Client: Which surface of the target, a bacterial hemerythrin-like domain-containing protein, does my minibinder cover?

The target sequence is: MARIEWDDSFSVGNSEIDDQHKRWIDLYNKMDEALTGGGVASIDSLAGEALAAMNDYAHNHFKFEEAYMAKLNYPKLVEHRRIHRDFEDMIYRYNREINDGQLFLNSSLIKIIRNWLLDHILHEDKKYSAFAQGS

The starting binder is: NASAIVNGFKTPRDIAALLRIIAINVDDLGPDFVLEILRELLRRTNDPALRRFIRKMLRFWRRKRRRERRRRRGGGGRR

Folding the sequences together gives this model.
């Protein structure tokens, strides 16, 4: 897998949201490092911790972001909120499966999370950013 | 073959590295090959943490093989 490195193309024009996205990327990078750089204990024990941290952070970040979109009167807020709930459900299931011994941190799981995170920030969040600039 | 590959990974650190390689390549490896490796590793290691993780991987890879066999028999269409 590959780390995600922040650059200005990630910005949504809101410094608080940008800072939250940077922290979220850091959590992803720690999870990727648990797979690529740690021992077997890192893969087994840290995966659950990493996914739980991502879930907790995502929940708080999504609440902040949804409030921002509501303040903007962003017309696709309901659709965007549904995307957030689907991600939370997915991460919750992965975390449960890891804790139940049915799943382990692997490249397929990391790739799914990476692709979702990149598409969400660089595509879905840019839509409300573009709306904010044009309003 | 599985025995030849596993012979190159003797220490707990080496075995952990092999298990990481399997996890990193989960989409590129065939289940039968991986299961053979994992069974051989389980025979050769006494480290309780490694044995626990190898058994977890065995459960995962057995399920993956079952899903692939069902897909091939029962109408392996695309999603």
């Amino acid at each position: 897998m590959a780390r995600i490195e922040w650059d200005d193309s990630f910005s949504v024009g809101n410094s608080e949201i940008d800072d939250q996205h940077k922290r979220w990327i850091d959590l992803y990078n720690k999870m990727d490092e648990a797979l690529t750089g740690g021992g077997v204990a890192s893969i087994d024990s840290l995966a659950g911790e990493a996914l739980a941290a991502m879930n907790d952070y995502a929940h708080n970040h999504f609440k902040f972001e949804e409030a921002y979109m509501a303040k903007l009167n962003y017309p696709k807020l309901v659709e965007h909120r549904r995307i957030h709930r689907d991600f939370e459900d997915m991460i919750y299931r992965y975390n449960r499966e890891i804790n139940d011994g049915q799943l382990f941190l692997n490249s397929s799981l990391i790739k799914i999370i990476r692709n979702w995170l990149l598409d969400h920030i660089l595509h879905e969040d840019k839509k409300y950013s573009a709306f904010a600039q044009g309003s | 073959n599985a025995s030849a590959i596993v012979n190159g990974f003797k220490t707990p650190r080496d075995i952990a590295a092999l298990l990481r390689i399997i996890a990193i390549n989960v989409d590129d490896l065939g289940p039968d090959f991986v299961l053979e490796i994992l069974r051989e590793l389980l025979r050769r290691t006494n480290d309780p943490a490694l044995r626990r993780f190898i058994r977890k991987m065995l459960r995962f890879w057995r399920r993956k093989r079952r899903r692939e066999r069902r897909r091939r028999r029962g109408g392996g269409g695309r999603r």

Consultant: Its second and fourth helices cover a patch of helix and loop around target Leu35, Ile43 and Phe104. All the structures and changes in binding we discuss are computed, not measured.

Client: In the first round, is Leu19Tyr/Ile24Asp an upgrade or a downgrade? On the second helix, Leu19 has no steady contact, while Ile24 rests on target Leu35 and its backbone hydrogen-bonds to Ser107.

Consultant: A predicted downgrade, with no reliable pose. A charge beside greasy Leu35 may be costly, but the two substitutions cannot be separated here.

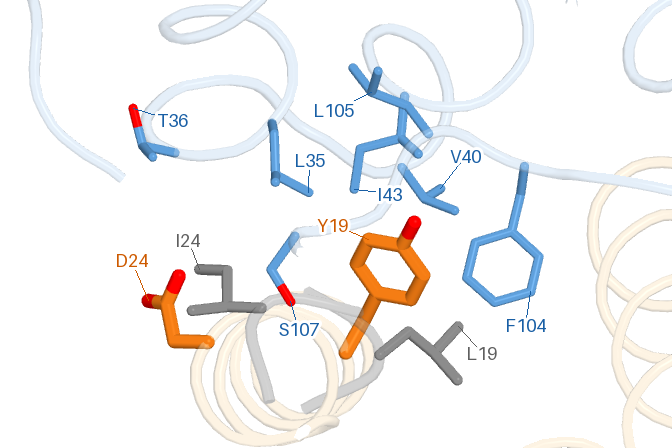
Leu19Tyr/Ile24Asp overlaid on the earlier pose near target Leu35, Ile43 and Ser107, with old side chains gray, new ones orange and target residues blue. Only one of the repeated predictions is pictured each time, with dashes for its possible hydrogen bonds; the description keeps to bonds found in a majority of the models.

Client: How does Ala23Val/Phe53Leu affect recognition? Ala23, on the second helix, touches target Phe104 and Asn106 and bonds to Ser107 through its backbone. Phe53, on the fourth, contacts Ile43, Asp44 and Phe104.

Consultant: Predicted recognition suffers badly, and the placement is uncertain. Valine adds bulk and leucine removes a ring, so either might spoil the fit around Phe104.

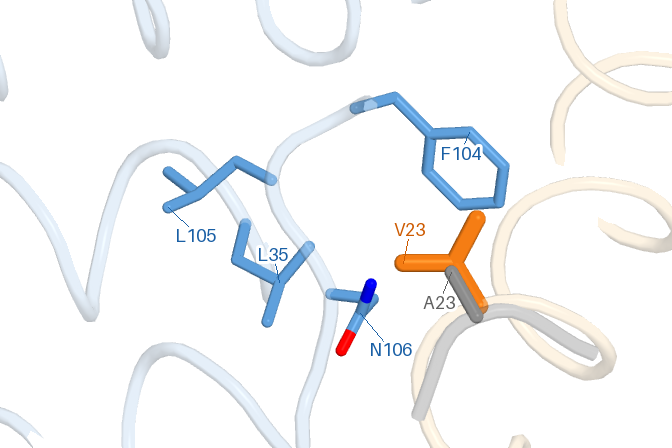
Ala23Val beside target Leu35, Phe104 and Asn106.

Client: Explain what Ile24Asp/Phe53Leu does, replacing the residues against target Leu35 and Phe104.

Consultant: It greatly impairs predicted binding, leaving no dependable pose. Weakening the hydrophobic contacts of both helices is a plausible cause.

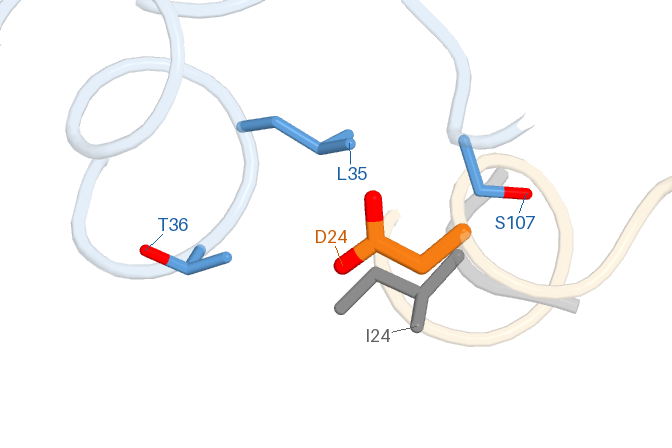
Ile24Asp overlaid on the earlier pose, with target Leu35, Thr36 and Ser107.

Client: Does Phe53Ile/Met57Leu give the target a stronger partner? Both fourth-helix residues lean on target Phe104.

Consultant: No, a much weaker one in the prediction, with no trustworthy placement. Both replacements are hydrophobic, which suggests that shape and reach matter too.

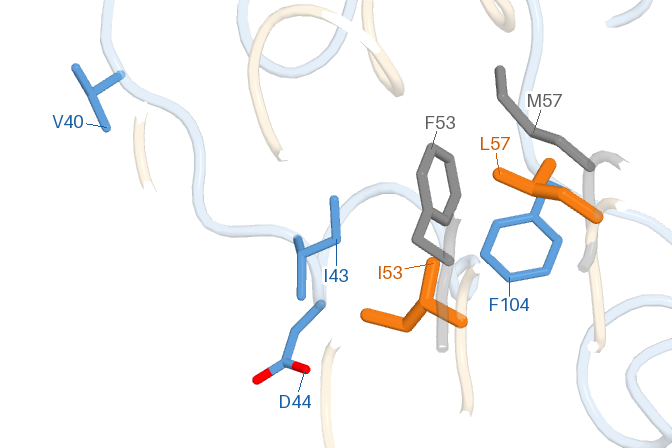
Phe53Ile/Met57Leu near target Ile43, Asp44 and Phe104.

Client: Would Arg20His/Val26Thr make the complex more or less stable? On the second helix, Arg20 hydrogen-bonds to the target backbone at Leu35, Gly38 and Gly39, and Val26 touches Asn106 and Ser108.

Consultant: Far less stable, the model says, and its pose is doubtful. Histidine lacks arginine's reach and threonine is more polar than valine; either could be responsible.

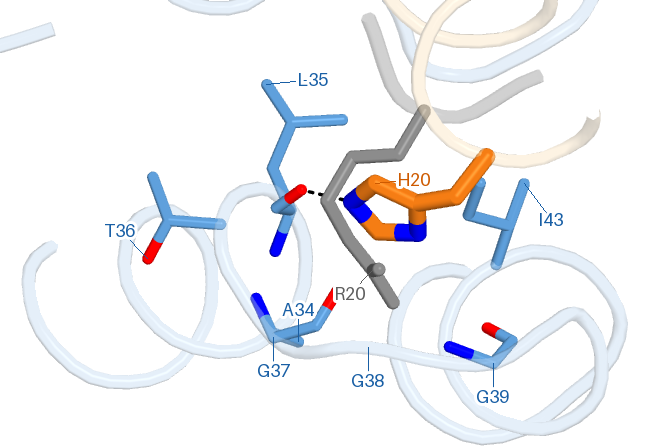
Arg20His beside target Leu35, Gly38 and Gly39.

Client: Does Trp61Gln tighten or loosen the complex? Trp61, on the fourth helix, only grazes target Phe104.

Consultant: It loosens the modelled complex greatly, and no convincing pose emerges. So slight a contact doesn't explain that; perhaps tryptophan supports the binder's own fold.

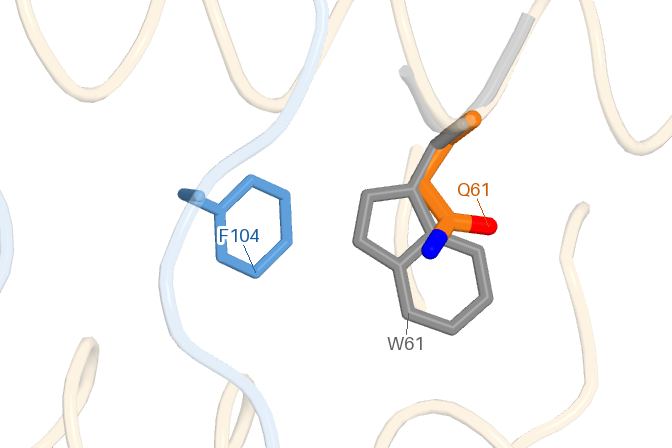
Trp61Gln overlaid on the earlier pose near target Phe104.

Client: Is Ala23Ser an upgrade or a downgrade, where alanine meets target Phe104, Asn106 and Ser107?

Consultant: Neither; a predicted sideways move. Serine keeps Phe104 and the backbone bonds to Ser107, though the Asn106 contact goes and binder Arg20 stops resting on Leu35. It is probably small enough to fit. The starting binder remains the best design so far.

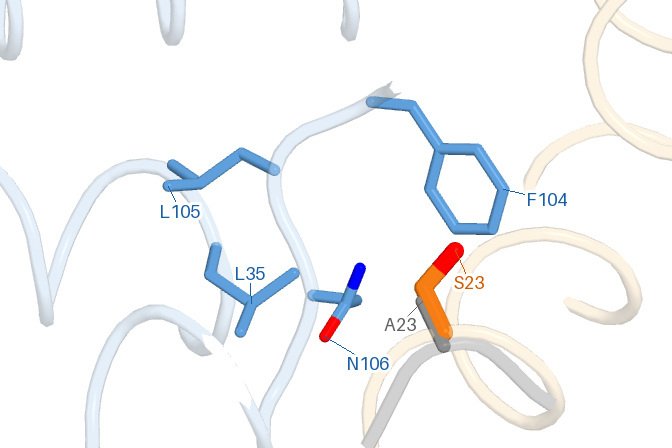
Ala23Ser near target Leu35, Phe104 and Asn106.

Client: What does Arg63Lys do to recognition? Arg63, on the fourth helix, lies against target Gln102 and hydrogen-bonds to its side chain and backbone.

Consultant: Predicted recognition improves, making this the best design so far. Lys63 has no steady contact, and binder Lys56 loses its salt bridge to target Asp44. However, binder Leu19 gains Ile43, Phe53 gains Leu46, and Arg20 bonds to Ser45. The benefit may come from this reseating.

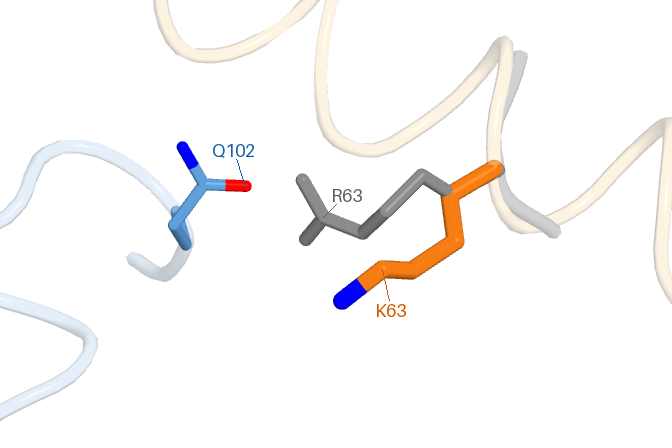
Arg63Lys beside target Gln102.

Client: With Lys63 carried forward, explain what Ile24Asp does alone, removing the isoleucine against target Leu35.

Consultant: It severely impairs predicted binding. Aspartate hydrogen-bonds to Ser107 but leaves Leu35, the pose shifts, and binder Leu19 loses Ile43. Polar bonds apparently cannot replace the hydrophobic contact.

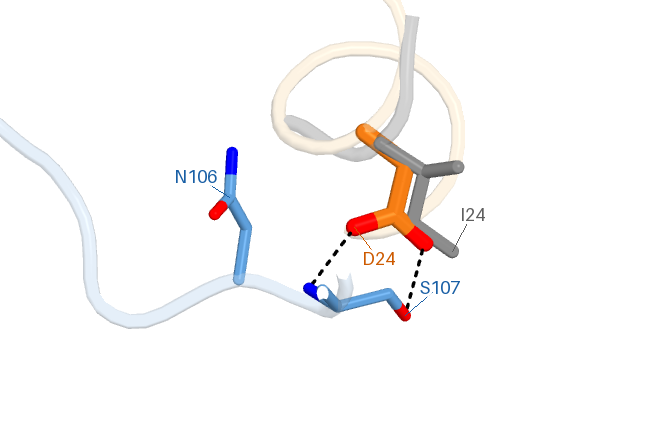
Ile24Asp near target Asn106 and Ser107, with the old binder overlaid on the new pose.

Client: Does Ala23Val alone make a stronger partner? The alanine still sits against target Phe104 and Asn106.

Consultant: No, a far weaker one, as computed. Valine keeps those contacts and reaches Leu35, but binder Ile24 loses Leu35 and Leu19 loses Ile43. The branched side chain probably crowds its neighbours off the target.

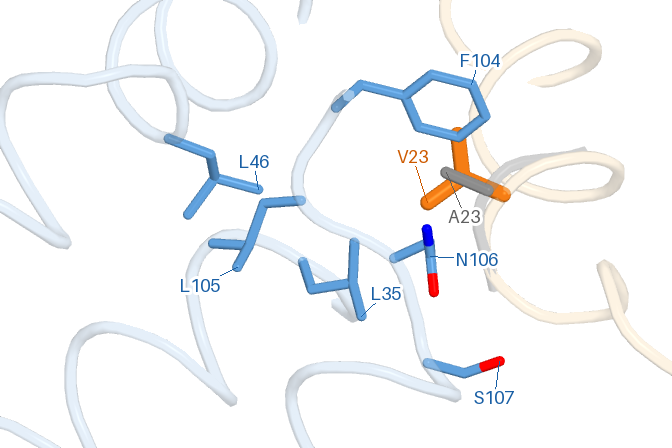
Ala23Val among target Leu35, Phe104, Asn106 and Ser107.

Client: Would Leu19Tyr/Lys63Arg make the complex more or less stable? Leu19 now touches target Ile43, while Lys63 has no regular partner.

Consultant: Much less stable in the prediction, with no credible pose. This is simply the starting binder plus Tyr19, so suspicion falls on tyrosine, which may be too bulky there.

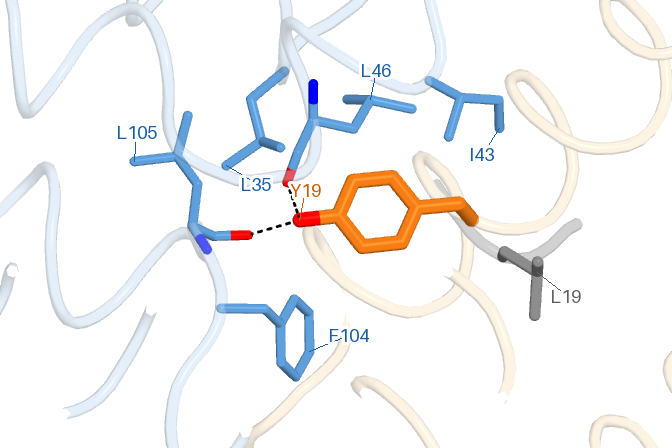
Leu19Tyr near target Leu35, Ile43 and Leu46.

Client: Does Ala49His tighten or loosen things? Ala49, on the fourth helix, makes no lasting target contact.

Consultant: It loosens the modelled complex considerably. Histidine makes none either, yet binder Leu19 loses Ile43, Phe53 loses Leu46, and Arg20 loses Ser45. The effect seems indirect, and the contacts don't reveal its origin.

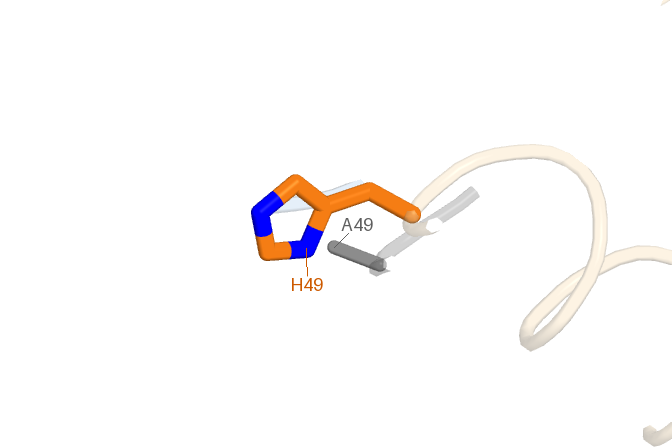
Ala49His, with no target residue near enough to draw.

Client: Is Ala23Ser an upgrade or a downgrade with Lys63 present? Alanine's neighbours remain target Phe104, Asn106 and Ser107.

Consultant: A predicted downgrade. Serine again gives up Asn106, while binder Phe53 loses Leu46 and Arg20 loses Ser45. Those last contacts arrived with Lys63, which may explain why serine cost nothing earlier.

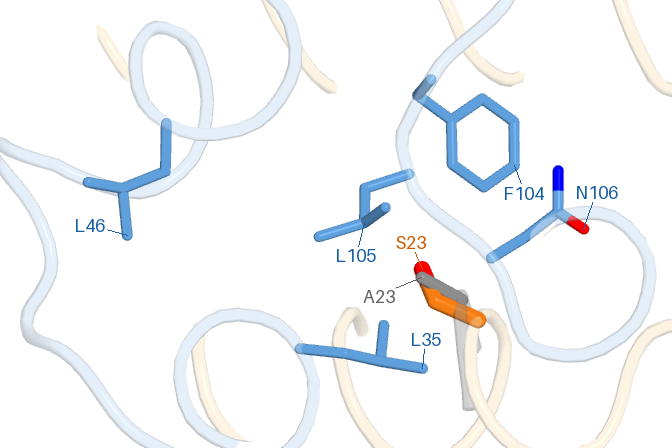
Ala23Ser near target Leu46, Phe104 and Asn106.

Client: How does Ile24Asp/Phe53Leu affect recognition on this background? Ile24 touches target Leu35, and Phe53 touches Ile43, Leu46 and Phe104.

Consultant: Predicted recognition again suffers heavily, with no settled pose. Asp24 was very damaging alone, so this says little about leucine.

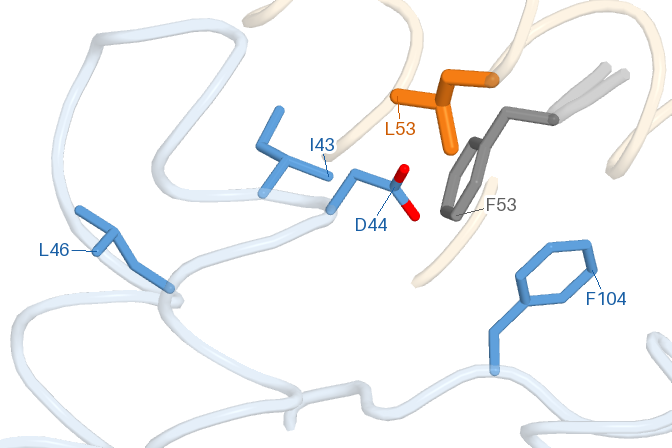
Phe53Leu among target Ile43, Leu46 and Phe104.

Client: Then explain what Phe53Leu does alone, taking the ring away from target Ile43, Leu46 and Phe104.

Consultant: It impairs predicted binding, though less than the pair. Leucine touches Ile43 and Asp44 but misses Leu46 and Phe104. New salt bridges from binder Arg52 and Lys56 to Asp44 evidently don't compensate. The ring seems needed to span these hydrophobic residues.

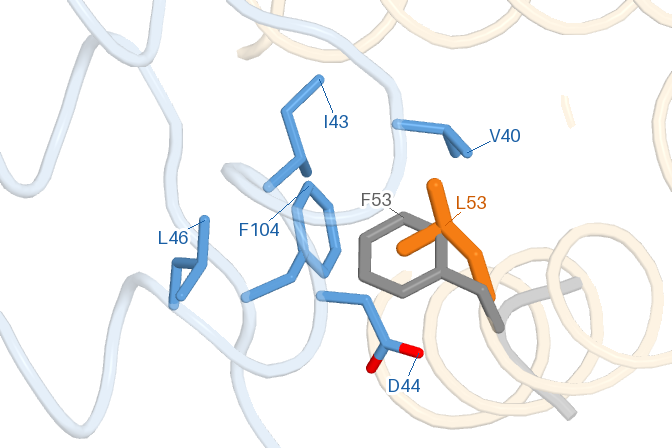
Phe53Leu near target Ile43, Asp44, Leu46 and Phe104.

Client: Does Lys56Arg/Lys63Arg give the target a stronger partner? On the fourth helix, Lys56 touches target Gly101, and Lys63 has no steady contact.

Consultant: Yes, a far stronger predicted partner, and it becomes the best design so far. Arg56 lies against Ala47, Gly101, Leu103 and Phe104 and hydrogen-bonds to the backbone of Ile98 and Leu103. Arg63 forms a salt bridge with Glu97. Arginine's flat, branched tip probably suits this loop because it can pack while donating bonds to backbone carbonyls.

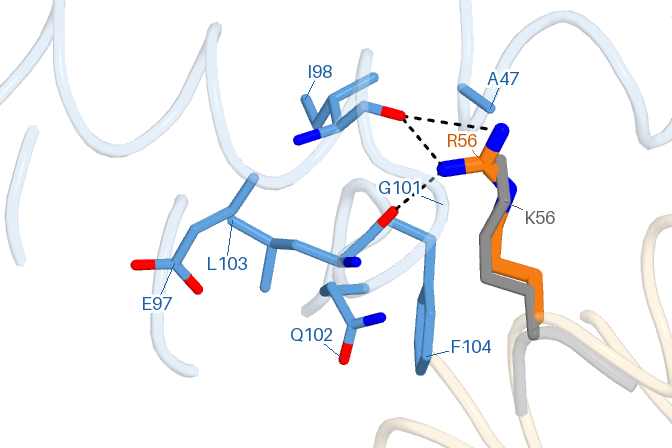
Lys56Arg among target Ala47, Ile98, Gly101, Leu103 and Phe104.

Client: Keeping both arginines, would Leu19Ile make the complex more or less stable? Leu19 rests on target Ile43.

Consultant: Far less stable, by prediction. Isoleucine still touches Ile43, while binder Arg56 loses Ala47 and Arg63 gains a bond to the Gln102 backbone. Branching near the backbone might disturb the helix or its seating, but these small changes don't explain so large a drop.

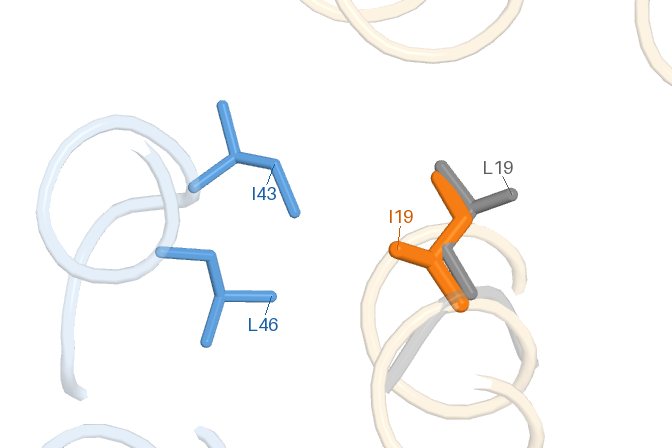
Leu19Ile beside target Ile43 and Leu46.

Client: Which design is best overall?

Consultant: The one from the Lys56Arg/Lys63Arg round: NASAIVNGFKTPRDIAALLRIIAINVDDLGPDFVLEILRELLRRTNDPALRRFIRRMLRFWRRKRRRERRRRRGGGGRR

Its modelled interface is confident, and its predicted binding is far better than the starting binder's. Because position 63 returned to arginine, Lys56Arg is the only net substitution, which isolates it as the source of that gain.

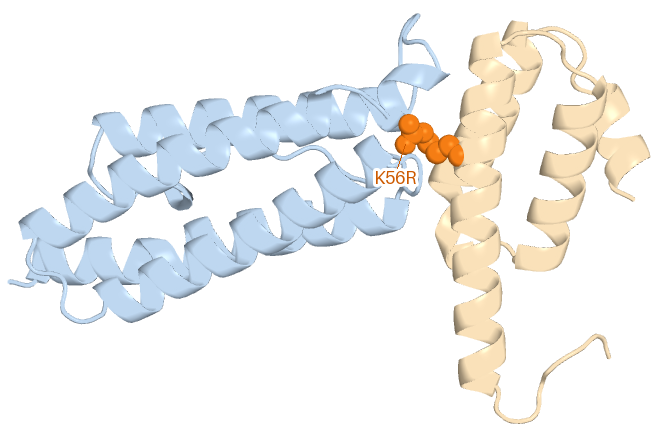
The final complex, with the target pale blue, the binder pale orange and the side chain that differs from the start as orange spheres.

Client: So what does this target want from a binder?

Consultant: The predictions favor well-fitted hydrophobic contacts bordered by arginines that reach the target's backbone. On the binder's second helix, that means leucine at 19 against Ile43, a small alanine at 23 where the backbone meets Ser107, and isoleucine at 24 against Leu35. On the fourth, it means phenylalanine at 53 spanning Ile43, Leu46 and Phe104, and arginine at 56 gripping the stretch from Ile98 to Phe104.

Binder Arg20 and Arg59 also bond to target backbone, Val26 covers Asn106 and Ser108, Met57 and Phe60 meet Phe104, and Arg63 pairs with Glu97. Of these, only position 63 was varied alone, and lysine did better there while 56 was still lysine.

The predictions argue against aspartate at 24, valine or serine at 23, tyrosine or isoleucine at 19, and smaller aliphatic residues at 53. They also favor keeping Ala49 and Trp61, although those make little or no contact with the target.